Scientist: Which surface does the binder cover? The target is a putative cytoplasmic protein from Hyphomicrobiales, possibly just one domain of it, and the binder is a 73-residue minibinder.

The target sequence is MNAISVPDTLVYIMVSVSAVDSDMREAEMLRIGNIVKTLPVFENYDPDRLVEAAKACRDILQADEGMETVLQIAGQLPAHLHSTAYALATEIAAADRNVSAEEVRLLQLLRQHLKLDRLTSVALETAARARHQIA

The starting binder is MSEFSDEELNRRLDAHEDEIEAAFSDASGSVQWRFFRFLLRIASGEEEPEDFYRRFGGEFGERLLELYRRIVR

Computed backbone of the complex, before any changes:
């Protein structure tokens, strides 16, 4: 397995959450694109790579045990980025204002692979929910 | 189906999180993911519990069916 860059891994995580219960919609891809354009971890990331990374992730997810492959790739991130990865995953999940049951279970598996403690994971989930509240 | 909204199933899965994690300690994460998706499809009426043995098979499948019964009861 070729080494997956940090930015590509973060894209894989966001794509997996977006596509967890259905094929990814254009709006979900645009949301990921906006995140990629605004965060320091993506500072040198080529926007054309985003489409390629999303296709690569989708190909992985179609294979037998594809979700496990993505989760193992996520666990290989440098430890200081594990909270960042989870924050992005919860941001994607919260953006539709209703987190589906599939998304909740994927986030559970993700935090297990990222070895996040409960205080950190709850804080990140709460922050994402707070930012997407309606009036 | 009145007892199996997505919210109710998620609450039960959260309440059993440690037990579920222990049940899958020797399995790949894809097996646990398939278990979750199968439970969600049962709750929505898209699958039946009778297919549990066929999907997971063997003695492991029997243990997962028992776990499912504890989660839903």
């Amino acid at each position: 397995m070729n080494a997956i860059s940090v930015p590509d891994t973060l894209v894989y995580i966001m794509v997996s959450v977006s596509a967890v219960d259905s094929d990814m919609r254009e709006a979900e891809m645009l949301r990921i694109g906006n995140i990629v354009k605004t965060l320091p971890v993506f500072e040198n990331y080529d926007p054309d790579r985003l489409v390629e990374a999303a296709k690569a992730c989708r190909d992985i997810l179609q294979a037998d045990e594809g979700m496990e492959t993505v989760l193992q790739i996520a666990g290989q991130l440098p430890a200081h980025l594990h909270s960042t990865a989870y924050a992005l995953a919860t941001e994607i999940a919260a953006a539709d204002r209703n987190v589906s049951a599939e998304e909740v279970r994927l986030l559970q598996l993700l935090r297990q692979h990222l070895k996040l403690d409960r205080l950190t994971s709850v804080a990140l989930e709460t922050a994402a929910r707070a930012r997407h509240q309606i009036a | 189906m009145s007892e199996f909204s997505d919210e109710e199933l998620n609450r039960r899965l959260d309440a059993h999180e440690d037990e579920i994690e222990a049940a899958f300690s020797d399995a790949s994460g894809s097996v646990q993911w398939r278990f979750f998706r199968f439970l969600l499809r049962i709750a929505s009426g898209e699958e039946e519990p009778e297919d549990f043995y066929r999907r997971f098979g063997g003695e492991f499948g029997e243990r997962l069916l028992e776990l499912y019964r504890r989660i839903v009861r």

Colleague: It covers a mostly helical patch where the target's Val20, Met67, Leu106 and Leu109 offer hydrophobic surface among charged residues such as Glu68, Glu102, Arg105 and Arg111. The binder lays its first two helices across it. All structures and outcomes here come from computational prediction, not measurement.

Scientist: What happens with Arg37Ile? That arginine, in the binder's second helix, has no stable contact with the target.

Colleague: Predicted affinity is lower, and the mutant has no reliable placement on the target. The contacts don't explain why. We keep the starting sequence as the working design.

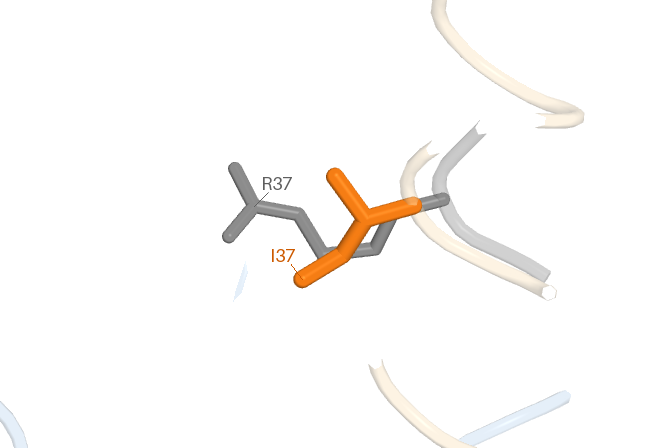
Arg37Ile overlaid on the earlier pose, with the old side chain gray and the new one orange; target residues, blue in close-ups, are too distant to appear. Each close-up shows one of several predicted models, with close polar atoms joined by dashes; the text goes by what most predictions agree on, which may be fewer bonds.

Scientist: And Gly29Ala+Leu40Ile, both in the second helix? The backbone of Gly29 hydrogen-bonds to the target's Glu68, while Leu40 rests against its Ala101 and Glu102.

Colleague: Predicted affinity is much higher, so this becomes the working design. Ala29 sits against Glu68, and Ile40 keeps leucine's partners. New hydrogen bonds join binder Asp6 to the Ala101 backbone and binder Ser30 to Glu68. Alanine may steady the helix better than glycine, but either mutation could be responsible.

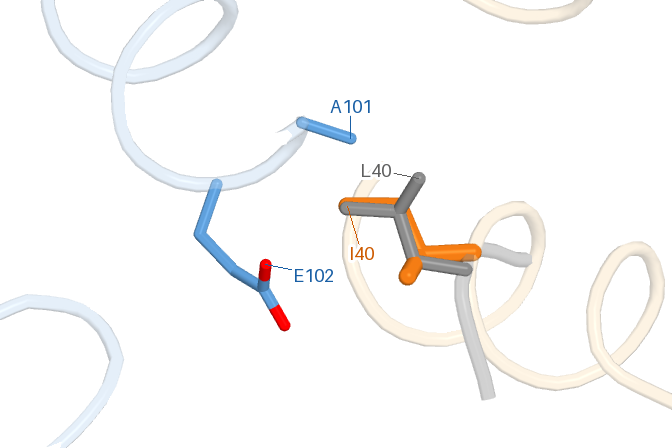
Leu40Ile beside target Ala101 and Glu102.

Scientist: What about Asp14Lys+Ala29Thr+Phe36Leu? Asp14, in the first helix, forms a salt bridge with target Arg105. Ala29 touches Glu68, and Phe36 lies against Arg105, Gln108 and Leu109.

Colleague: The mutant has far lower predicted affinity and no dependable pose. Lysine would put a positive charge beside Arg105, threonine suits helices less well, and leucine lacks the ring's broad face. Any of these might contribute.

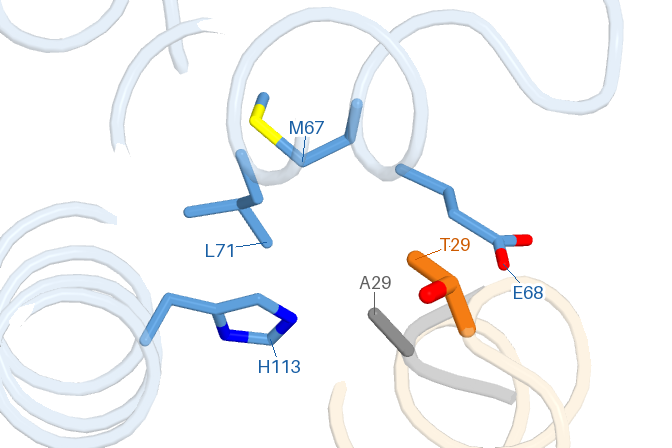
Ala29Thr overlaid on the earlier pose, near target Met67, Glu68, Leu71 and His113.

Scientist: Consider Leu13Phe+Glu17Lys+Ser30Gln. In the first helix, Leu13 leans on target Arg105, and Glu17 touches Gln108 and pairs with Arg111. Ser30 hydrogen-bonds to Glu68.

Colleague: Predicted affinity falls sharply, and the binder's position becomes uncertain. Reversing the charge opposite Arg111 is a plausible cause, though the two larger side chains might also fit poorly.

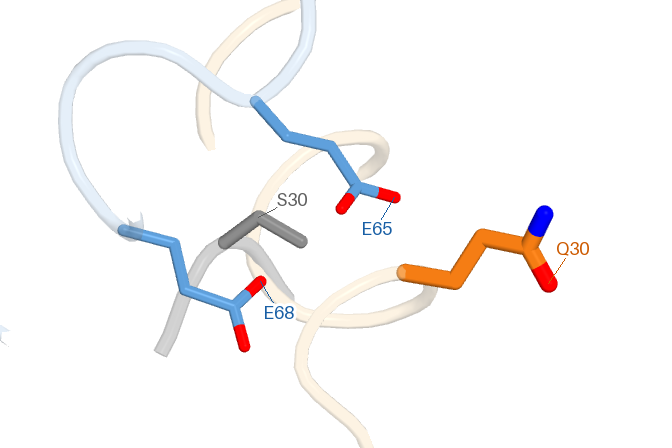
Ser30Gln overlaid on the earlier pose, near target Glu65 and Glu68.

Scientist: How does Glu21Arg fare? That glutamate, late in the first helix, rests against target Gln112.

Colleague: Predicted affinity is essentially unchanged, and we keep the glutamate. Arginine touches Gln112 too. That partner is uncharged, which may be why a long side chain of either charge serves.

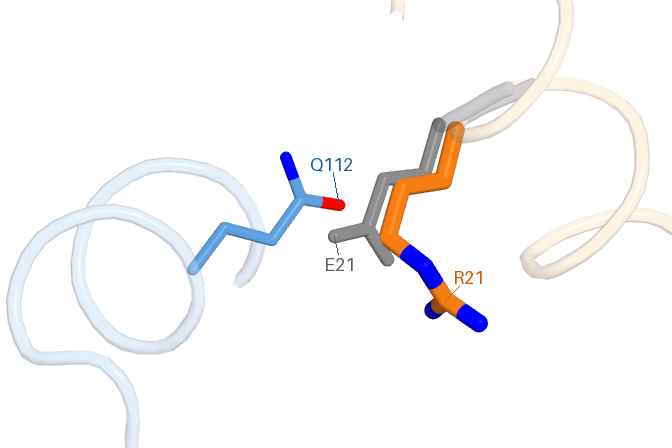
Glu21Arg beside target Gln112.

Scientist: And Ile20Leu+Gln32Ile? Ile20, in the first helix, makes no lasting target contact, and Gln32, in the second, lies against target Leu109.

Colleague: This gives much lower predicted affinity, without a trustworthy pose. Isoleucine branches near the backbone and may fit poorly where flexible glutamine sat, but an effect of Leu20 on the binder's own packing is also possible.

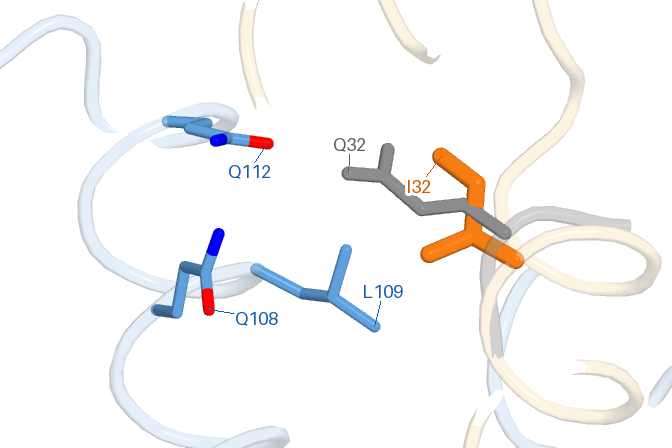
Gln32Ile near target Gln108, Leu109 and Gln112.

Scientist: What of Ser25Ala+Arg34Lys+Ser44Lys? Ser25 is in a loop, the others are in the second helix, and none consistently touches the target.

Colleague: Predicted affinity is higher, and all three enter the working design. Lys44 forms a salt bridge with target Glu102, while Ala25 and Lys34 stay clear of the interface and Ser30 loses a hydrogen bond to Glu68. The new charge pair is the likeliest explanation, although it isn't tested alone.

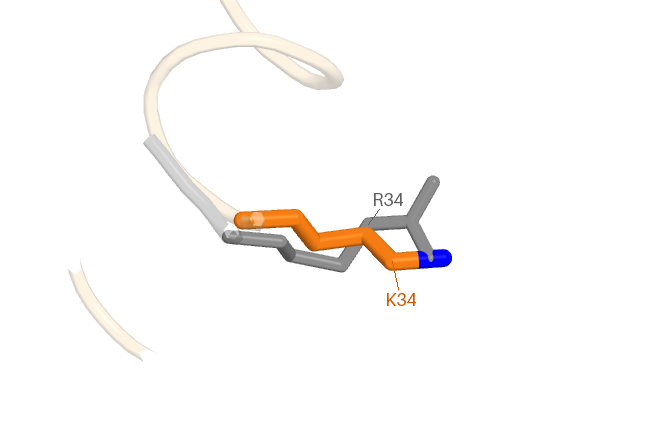
Arg34Lys, with no target residue near enough to show.

Scientist: Take Ser30Arg+Trp33Asp. Ser30 now hydrogen-bonds to target Glu65 and, through a backbone contact, to Glu68. Trp33, a turn along, nestles among Val20, Met67, Glu102, Arg105, Leu106 and Leu109.

Colleague: There is a large drop in predicted affinity, and no pose is convincing. Aspartate would leave much of tryptophan's space empty and put a charge against hydrophobic residues. That probably dominates, so we learn little about Arg30.

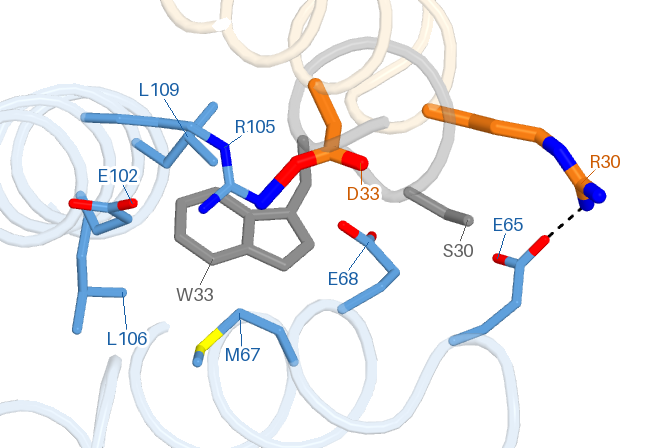
Trp33Asp and Ser30Arg near target Glu65, Met67, Glu68, Glu102, Arg105, Leu106 and Leu109.

Scientist: What does Ser30His do alone, replacing that same serine beside target Glu65 and Glu68?

Colleague: It gives higher predicted affinity and joins the working design. His30 keeps the backbone hydrogen bond to Glu68 and lies against Asp64, Glu65 and Glu68. Its polar ring seems to cover this acidic edge more fully than serine can.

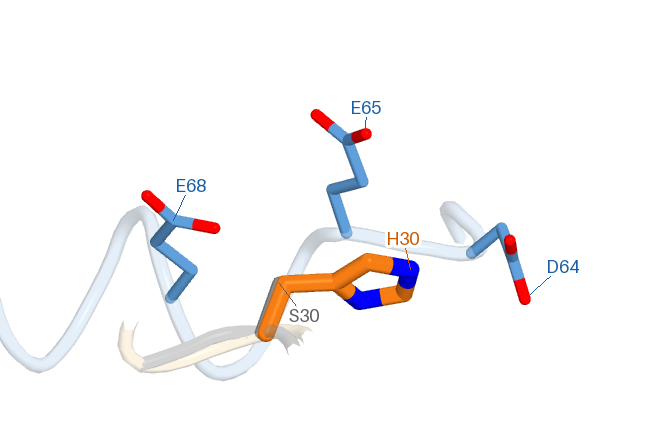
Ser30His beside target Asp64, Glu65 and Glu68.

Scientist: How about Leu13Asp+Asp18Gly+Phe36Asn? Leu13 and Phe36 both touch target Arg105, Phe36 also meets Gln108 and Leu109, and Asp18, in the first helix, now has a salt bridge to Arg118.

Colleague: Predicted affinity is far lower, with no reliable arrangement of the chains. Two hydrophobic side chains become small and polar, while glycine removes a charge pair and may loosen the helix. Their effects can't be separated.

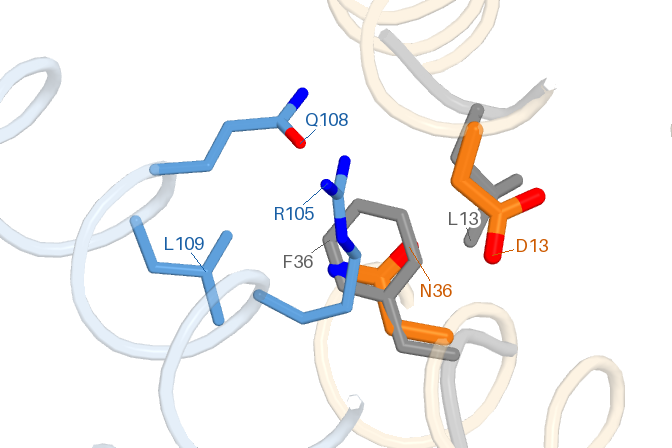
Phe36Asn and Leu13Asp overlaid on the earlier pose, near target Arg105, Gln108 and Leu109.

Scientist: And His30Ser+Glu46Lys? His30 covers target Asp64, Glu65 and Glu68, whereas Glu46 sits in a loop without a regular target partner.

Colleague: Predicted affinity comes out lower. Ser30 hydrogen-bonds to Glu65 and touches Glu68 but misses Asp64. Lys46 finds no partner, and binder Asp18 loses its bridge to Arg118. This fits the earlier preference for histidine, though Lys46 may contribute.

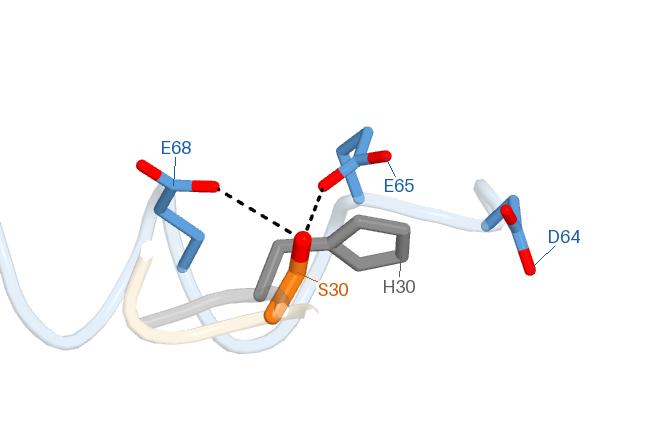
His30Ser beside target Asp64, Glu65 and Glu68.

Scientist: What about Asp6Trp+Leu13Glu+Trp33Ile? Asp6, early in the first helix, touches target Ala101 and hydrogen-bonds to its backbone, close to the similarly charged Glu102. Leu13 meets Arg105, and Trp33 occupies the hydrophobic patch.

Colleague: The result is much lower predicted affinity and an unresolved pose. Isoleucine is hydrophobic but probably too small to replace tryptophan. Changing Asp6 and Leu13 could matter as well.

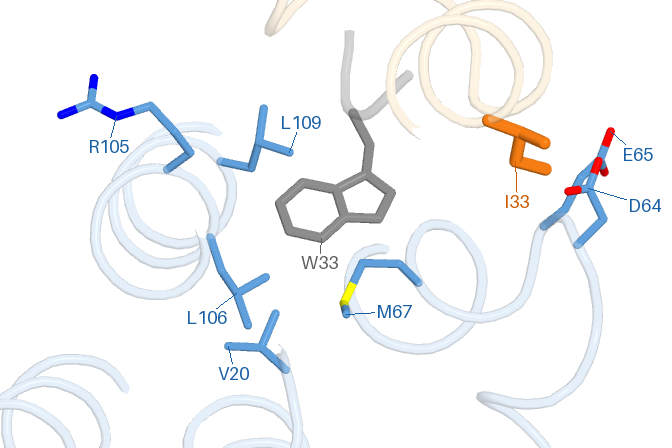
Trp33Ile overlaid on the earlier pose, with target residues including Val20, Met67, Arg105, Leu106 and Leu109.

Scientist: Consider Asp6Asn+Asn10His+Phe36Val. Asp6 holds the backbone of target Ala101. Asn10, a turn along, touches Ala101 and Val104 and hydrogen-bonds to Arg105. Phe36 spans Arg105, Gln108 and Leu109.

Colleague: Again, predicted affinity is far lower, and the binder can't be placed with confidence. Any relief from removing the charge near Glu102 is apparently outweighed, perhaps by valine's short reach or histidine's bulk.

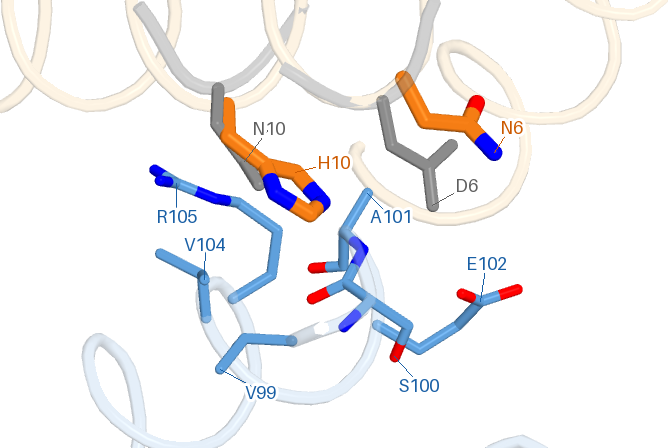
Asn10His and Asp6Asn overlaid on the earlier pose, near target Ala101, Glu102, Val104 and Arg105.

Scientist: And Glu21Asn+His30Ser+Phe36Asp? Glu21 now hydrogen-bonds to target Gln112, His30 covers the acidic edge, and Phe36 still lies on Arg105, Gln108 and Leu109.

Colleague: Predicted affinity is much lower. Asp36 forms a salt bridge with Arg105 but misses Gln108 and Leu109, Asn21 only grazes Arg105 and Gln112, and Ser30 touches just Glu65. Binder Asp6 leaves Ala101, while Leu9 and Asn10 make new contacts there. The added charge pair seems unable to repay the packing lost by three shorter side chains.

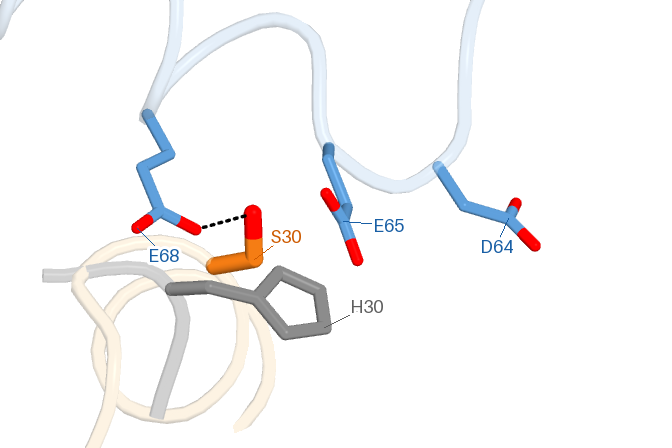
His30Ser near target Asp64, Glu65 and Glu68.

Scientist: What happens with Leu13Glu+Glu17Thr? Leu13 rests on target Arg105, and Glu17 touches Gln108 while pairing with Arg111.

Colleague: The mutant shows far lower predicted affinity and no credible pose. Threonine can't keep the Arg111 salt bridge. Glutamate might seem suited to Arg105, but leucine may matter more for its packing against arginine's carbon chain.

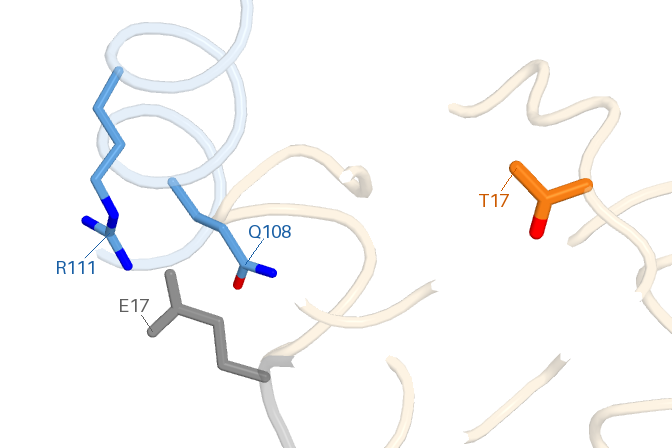
Glu17Thr overlaid on the earlier pose, near target Gln108 and Arg111.

Scientist: And Gln32Trp, replacing the glutamine that lies against target Leu109?

Colleague: Predicted affinity drops a long way. Trp32 touches both Leu109 and Gln112, but binder Glu17 loses contact with Gln108. The rigid ring may disturb how the helices sit. Together with the isoleucine mutant, this suggests that extra hydrophobicity here doesn't help.

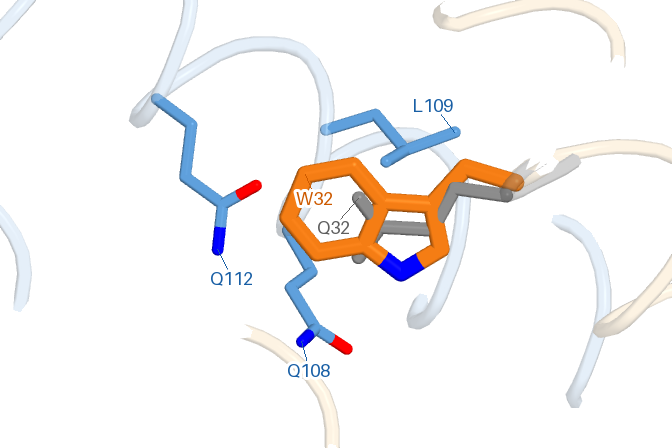
Gln32Trp near target Gln108, Leu109 and Gln112.

Scientist: Which design comes out best overall?

Colleague: The one carrying Ser25Ala+Gly29Ala+Ser30His+Arg34Lys+Leu40Ile+Ser44Lys. Its modelled interface is confident, and its predicted affinity is much higher than at the start.

Its sequence is MSEFSDEELNRRLDAHEDEIEAAFADASAHVQWKFFRFLIRIAKGEEEPEDFYRRFGGEFGERLLELYRRIVR

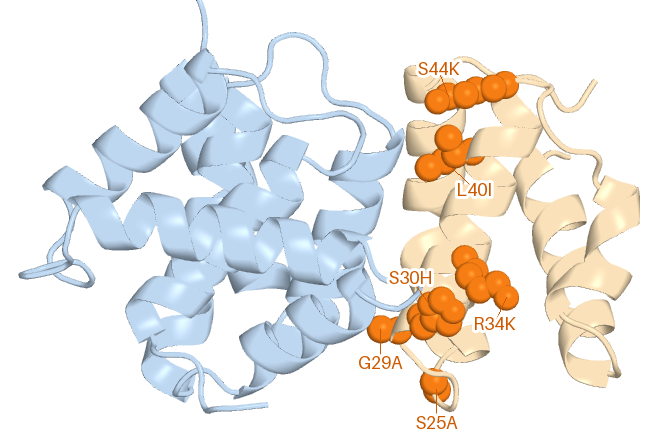
The final complex, with the target pale blue, the binder pale orange and the side chains that differ from the start as orange spheres.

Scientist: So what does this target want from a binder?

Colleague: The predictions favor large aromatics at binder positions 33 and 36, with Trp33 reaching the target's hydrophobic patch and Phe36 lying across Arg105, Gln108 and Leu109. Leu13 also covers Arg105. Along the first helix they favor acids, with Asp14, Glu17 and Asp18 facing target Arg105, Arg111 and Arg118, plus Asp6 and Asn10 hydrogen-bonding near Ala101. Along the second, they favor small Ala29 and the His30 ring at the acidic edge, Ile40 against Ala101, and Lys44 opposite Glu102. Position 21 accepts a long side chain of either charge.

They argue against shrinking the aromatics, making position 13 acidic, or putting lysine opposite the target's arginines, although those changes all appear in combinations. The single mutations more directly disfavor tryptophan in place of Gln32 and isoleucine in place of Arg37, even though that arginine has no stable target contact.